# A minibinder on the surface of anthranilate 1,2-dioxygenase

The surface we will look at belongs to anthranilate 1,2-dioxygenase from Alphaproteobacteria. It comprises a helix, a neighbouring strand and loops, and a stretch near the end of the chain, and it was covered by an 80-residue helical minibinder.

The target sequence: MGSSLQLDRDLILRLRIDALFADYIHCIDEDRLEDWPDFFTKDARYHIITRENYDLNLPVALIYCDGRGMFEDRISALREANIFEPHVYCHMVSAIKIIDTNKDDTRTQSNFSVTRTMPDGEMTTFLCGKTLDTIMEVDGELKFKERRVILDSRRIDTLLVIPV

The starting binder: SYYYLMLMNILVIKVLMNAPPELFQEAVRIFEEAKARFEAGEDGEELLQEFVDRLEEFVRENPGFIEDPEEALRFLERFR

Folding the sequences together gives this model.
Amino acid sequence: MGSSLQLDRDLILRLRIDALFADYIHCIDEDRLEDWPDFFTKDARYHIITRENYDLNLPVALIYCDGRGMFEDRISALREANIFEPHVYCHMVSAIKIIDTNKDDTRTQSNFSVTRTMPDGEMTTFLCGKTLDTIMEVDGELKFKERRVILDSRRIDTLLVIPV
Amino acid sequence: SYYYLMLMNILVIKVLMNAPPELFQEAVRIFEEAKARFEAGEDGEELLQEFVDRLEEFVRENPGFIEDPEEALRFLERFR
């Protein structure tokens, strides 16, 4: 049985993590991509990896940002390269599980799916998978130190360049 | 600045949509080679041009595994 203070701290941490995820996915779905890097620490890592490569422990990632400069430059490059993409995304995140909590950081695993709505109104499940996140506090705010997106689908759509 | 490096990464993803895992991994390996050369100090814009050449060749050699090879080639031409 944990102390009452420890339980309170655990519940507050869970609520703060839930708020981080909510702010993150709304930022992306509302196309506020210039704000996306601010969800990460200065030295953060962001990788998108297929389930096969992750299971085989292969070092190959579809998308790779390492350090704040790469996050910022990715959004700049995206705004230049990603034309004629009038799609609407809806992220659905669930089953956020706290795997481990240290004094320095918290590790989580979550499920996600992304629905894409095309200009003609067709809606499809665009992505499905898991995220493995390392979260830490910087100046009173939770931020991602590492985010690994593990895709279950072997089919990669061109619109995957949008952050997940 | 990582702008050209990030652009090369976006090009790989947009060109190789729906490719079998083996082909996509080979293209990502080509990107990783360009990344290593960039980190070693080579010019990003020159690397982009070389990367576009290699990616166009990859598209032409593997048209059956790319959803729309002609669209991919037209898209890549924008970055020359």

All structures and binding changes here were computed, and none was checked by experiment. Each design added replacements to the template, meaning the best binder so far. Replacements always refer to the binder, and the residues they touch belong to the target.

## Along the binder's first helix

We began with Y3L, P21L and Q25D. Tyr3 lay against the target's Ser76, Ala77 and Glu80, with a backbone hydrogen bond to Asp73; Pro21 grazed Arg154, and Gln25 hydrogen-bonded to Asn53. The computed guess was that the trio weakened binding. No reliable pose emerged, though losing a broad ring against the target helix may have contributed.

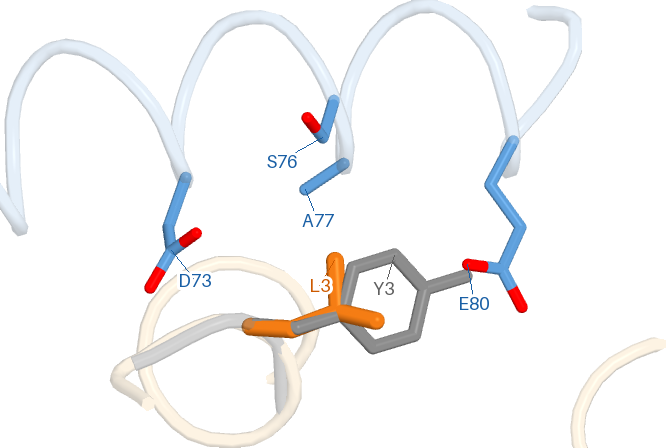
Y3L beside target Asp73, Ser76, Ala77 and Glu80, with the old side chain gray, the new one orange and the target blue. These views use one predicted model apiece and draw its polar contacts as dashes; the description keeps to bonds found in a majority of the models.

Next came S1R, N9F and K14Y. Ser1 brushed Asp73, Asn9 hydrogen-bonded to Arg74 and the Leu62 backbone, and Lys14 bonded to Asn82 while resting on Thr158. These left the predicted hold looser than the template's. The binder's placement was uncertain, but phenylalanine cannot make asparagine's side-chain hydrogen bonds, a plausible cost.

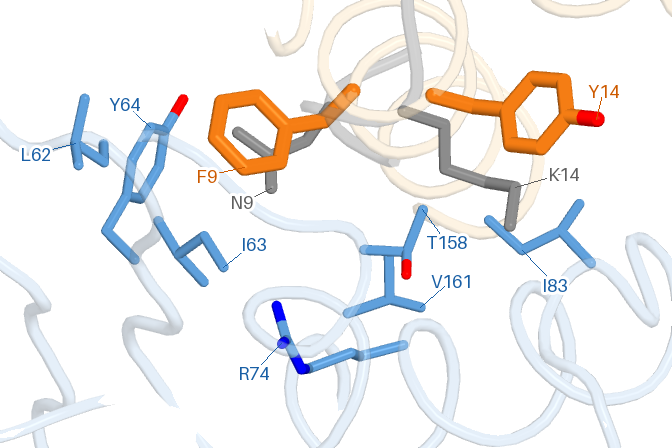
N9F and K14Y near target Leu62, Arg74 and Thr158.

Y2I, M6E and I10Y followed. Tyr2 covered Gly69, Met70 and Asp73, bonding to the last through its backbone. Met6 touched Met70, Asp73 and Arg74, and Ile10 met Ala77, Leu78 and Val161. With these replacements, predicted affinity fell sharply. Without a trustworthy pose, we can only suspect that glutamate sat badly near Asp73 or that tyrosine crowded a hydrophobic patch.

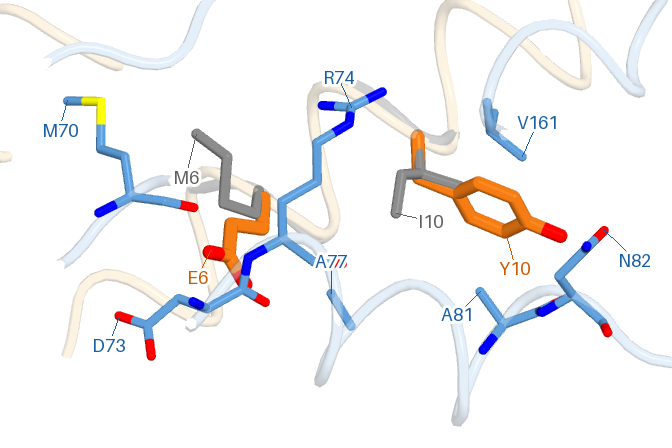
M6E and I10Y, laid onto the template's pose, near target Asp73, Ala77 and Val161.

Another design combined I10V, K14D and R78K, altering Ile10 on that patch, Lys14 by Asn82 and Thr158, and Arg78, which leaned on Ile83. The changes were predicted to hurt binding badly. The complex was poorly defined; valine may have underfilled the patch, and reversing the charge at position 14 may have added to the damage.

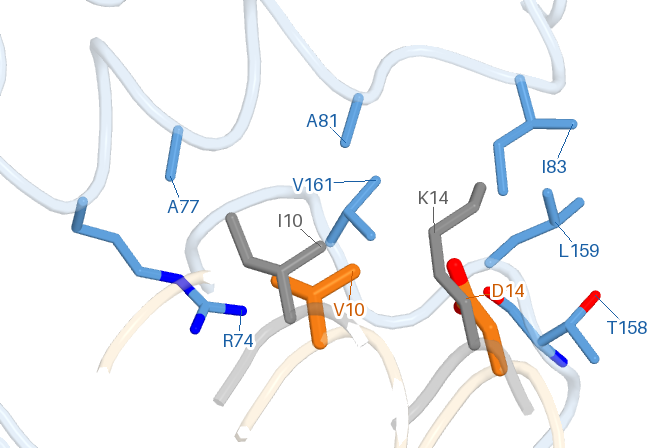
I10V and K14D near target Ala77, Thr158 and Val161.

I10Q came with F24Q, replacing the same isoleucine and a phenylalanine that rested on Leu62. The calculation flagged a possible affinity loss and found no dependable pose. A polar amide would be an awkward partner for the target's Leu78 and Val161, although the two replacements could not be separated here.

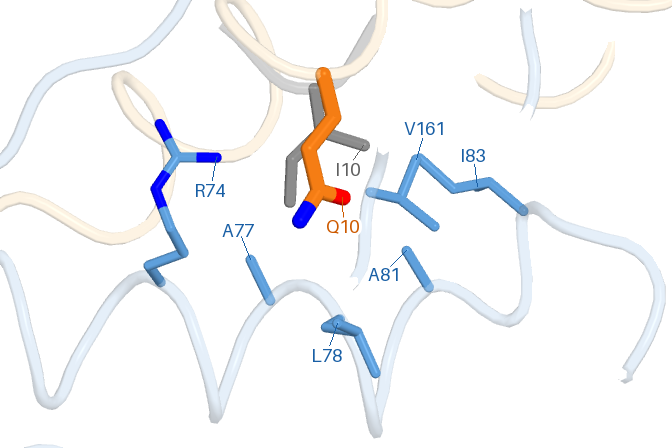
I10Q near target Ala77, Leu78 and Val161.

Then came Y3Q and L5M. Tyr3 spanned Ser76, Ala77 and Glu80, while Leu5 only skimmed Met70. The modelled verdict was much weaker binding, with no settled pose. Since Leu5 made so little contact, I suspect the missing ring mattered more.

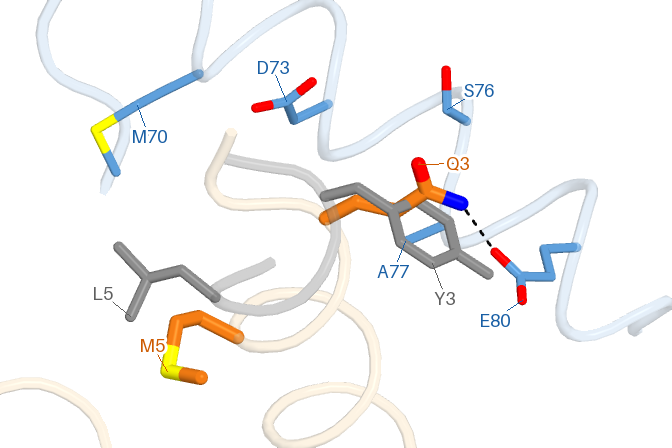
Y3Q and L5M near target Met70, Ala77 and Glu80.

## The target's strand and the far end of its helix

N9W and F79I replaced the asparagine bridging Leu62 and Arg74 and a phenylalanine touching Ala81. They left the computed grip looser than the template's. The structure was too uncertain to read, but tryptophan probably offered too much bulk and could not reproduce the bridge.

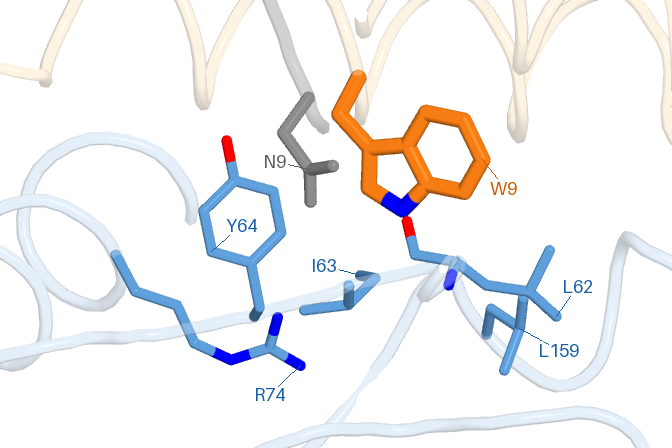
N9W near target Leu62, Tyr64 and Arg74.

We then had I13M and R78F. Ile13 nestled against Leu62, Ile63 and Val161, and Arg78 against Ile83. With this pair, predicted affinity stayed about where it was. Met13 kept only Leu62, while Phe78 reached both Ile83 and Phe84. Gains and losses in hydrophobic packing perhaps cancelled, and the starting binder remained the template.

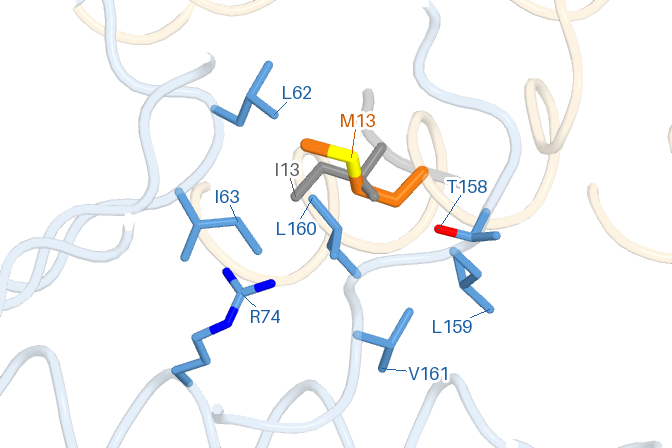
I13M near target Leu62, Ile63 and Val161.

Y3F and M17Q changed the ring on the target helix and a methionine lying on Asp157 and Thr158. The changes were predicted to help binding, and this design became the template. Phe3 preserved the tyrosine's contacts, suggesting that the hydroxyl was dispensable. Gln17 stayed on Asp157 and gained a hydrogen bond to Thr158, so an amide may suit that polar spot. Elsewhere, the binder's Lys14 lost its bond to Asn82.

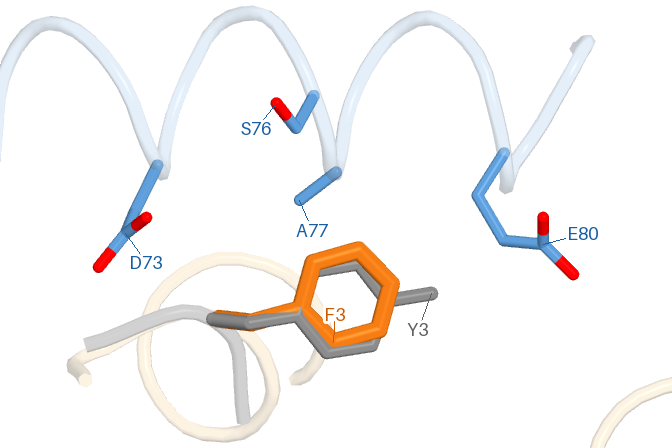
Y3F beside target Asp73, Ser76, Ala77 and Glu80.

F3L, I13Q and Q25H came next. Phe3 lay along the target helix, Ile13 touched Leu62, Ile63, Thr158 and Val161, and Gln25 now just grazed Asn53 and Val60. The prediction flagged a large affinity loss, without a credible pose. Removing the ring and putting an amide among hydrophobic neighbours were both plausible causes.

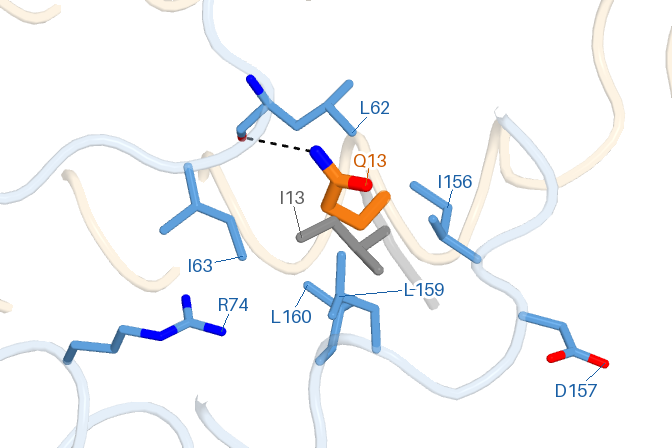
I13Q near target Leu62, Ile63 and Leu160.

L7I and N9K replaced a leucine on Ala77 and Ala81 and the bridging asparagine. The computed expectation was far weaker binding, and the binder found no clear position. Lysine would bring positive charge toward the target's Arg74, and the branched isoleucine may have suited the binder's helix less well.

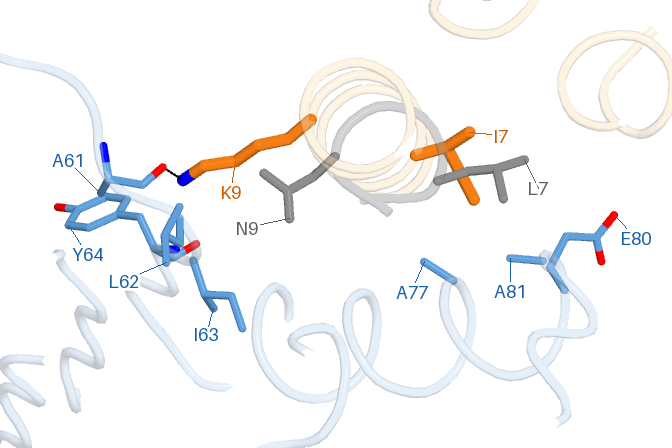
L7I and N9K near target Leu62, Ala77 and Ala81.

## Around the rim of the interface

We turned to K14R, F24Q and V28M. Lys14 rested on Thr158, Phe24 on Leu62 and Ile156, and Val28 on Val60 and Leu62. These left the predicted hold tighter, giving us a new template. Arg14 and Met28 kept their predecessors' partners, and Gln24 kept only Ile156, while the binder's Leu16 gained contact with Ile156. Methionine's longer reach may have compensated for the lost ring, but no replacement was isolated. F24Q was evidently tolerable here, which casts more suspicion on its earlier companion, I10Q.

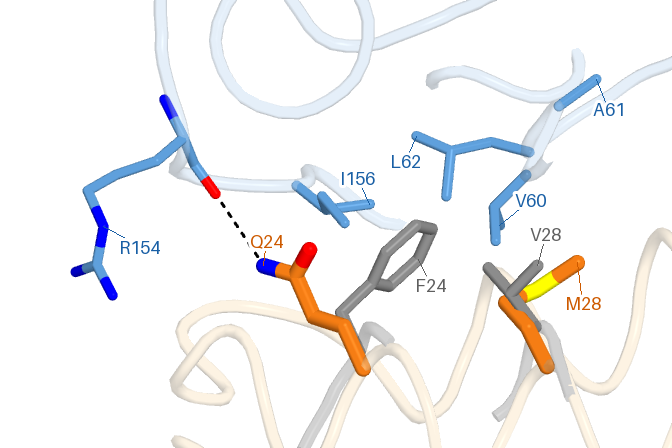
F24Q and V28M near target Val60, Leu62 and Ile156.

A19M, P20A and F79W followed. Ala19 had no lasting contact, Pro20 brushed Arg154, and Phe79 touched Ala81. With these, predicted affinity rose, and all three joined the template. Trp79 covered Glu80 as well as Ala81, whereas Met19 and Ala20 made no steady contact. The larger ring was the visible explanation, though an effect on the binder's own loop remained possible.

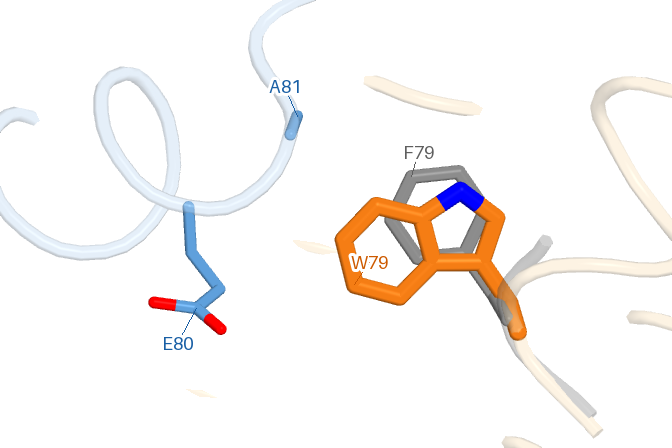
F79W beside target Glu80 and Ala81.

The next design carried L16I, Q24L and K35E. Leu16 and Gln24 both touched Ile156, and Lys35 lay on Tyr64. The changes were roughly neutral for modelled binding and were not kept. Ile16 retained Ile156, Leu24 added Leu62, and Glu35 added a hydrogen bond to Tyr64. The contacts did not explain why these additions brought no benefit.

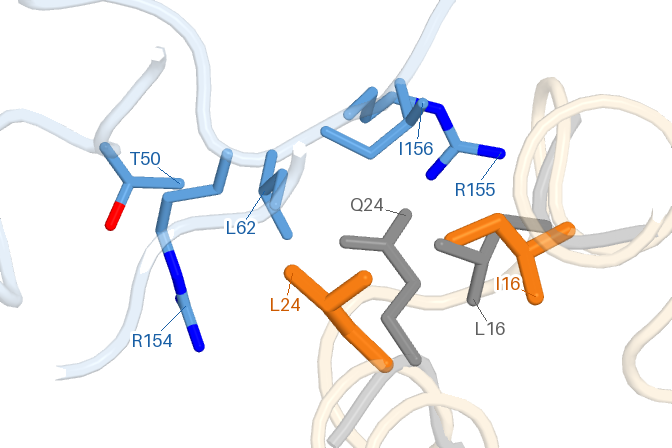
L16I and Q24L near target Leu62 and Ile156.

## Near the target's Asp73 and Arg74

M6F, N9E and F75Y altered a methionine now touching Tyr64, Met70, Asp73 and Arg74, the bridging asparagine, and a phenylalanine on Ile83. The calculation flagged a severe affinity loss and gave no convincing pose. Glutamate might seem a natural partner for Arg74, but it cannot donate a hydrogen bond to a backbone carbonyl as asparagine can. A rigid ring at position 6 may also have fitted poorly.

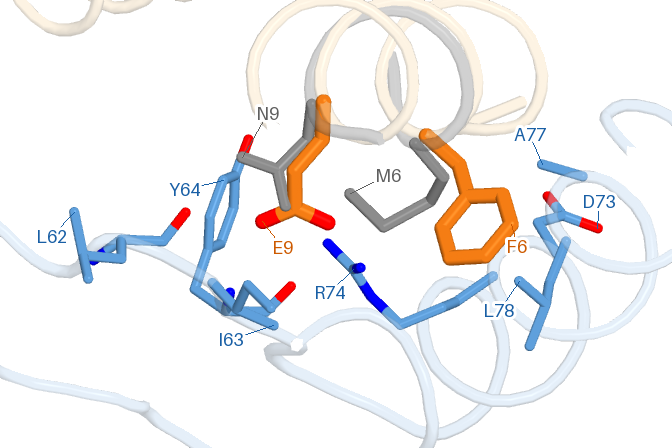
M6F and N9E, laid onto the template's pose, near target Leu62, Asp73 and Arg74.

Y2E, P21R and E32N replaced the tyrosine over Gly69, Met70 and Asp73, a proline now on Arg154, and a glutamate skimming Val60 and Ala61. The computed guess was much weaker binding. Glu2 kept Met70 and the backbone bond but placed its negative charge near Asp73. Arg21 formed a salt bridge with Glu52, Asn32 grazed Val60, and the binder's Gln17 lost its bond to Thr158. Repulsion and lost packing probably outweighed the salt bridge.

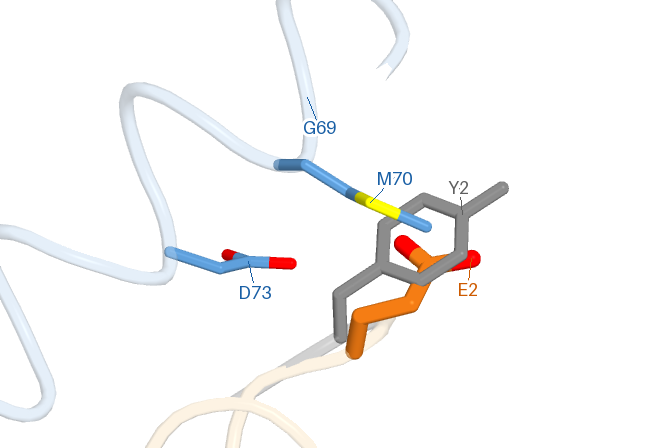
Y2E beside target Gly69, Met70 and Asp73.

## The interface as a whole

The best design carried Y3F, K14R, M17Q, A19M, P20A, F24Q, V28M and F79W. It was predicted to bind far better than the starting binder, and its interface was modelled with confidence.

Its sequence: SYFYLMLMNILVIRVLQNMAPELQQEAMRIFEEAKARFEAGEDGEELLQEFVDRLEEFVRENPGFIEDPEEALRFLERWR

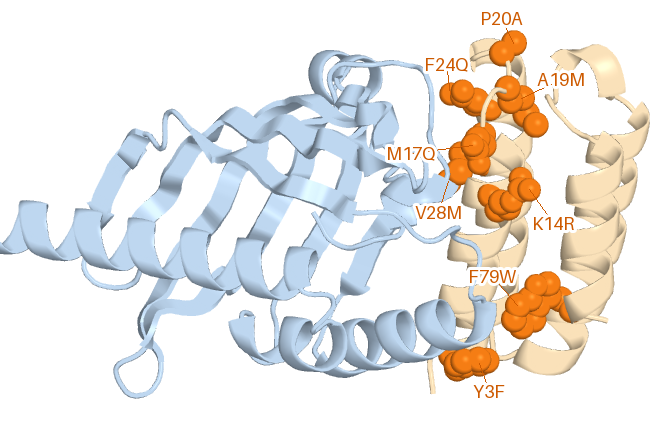
The final complex, with the target pale blue, the binder pale orange and the side chains that differ from the start as orange spheres.

So what does this target want? Because replacements came in groups, the lessons for single positions are inferences. The predictions favored a binder whose first helix carried the interface: aromatic rings at positions 2 and 3 against the target helix, flexible methionine at 6, and asparagine at 9 linking the target's Leu62 backbone to Arg74. They favored isoleucine at 10 and a hydrophobic side chain at 13, beside the target's Leu62, Leu78 and Val161.

Around that core, the predictions favored a long positive side chain at 14 and glutamine at 17 by the target's Thr158, methionine at 28 on Leu62, and tryptophan at 79 over Glu80 and Ala81. Position 24 accepted polar or hydrophobic residues. They argued against losing the ring at 3, putting acids near the target's Asp73, making 10 or 13 polar, resizing 10, and trading the binder's Asn9 for anything bulky or charged.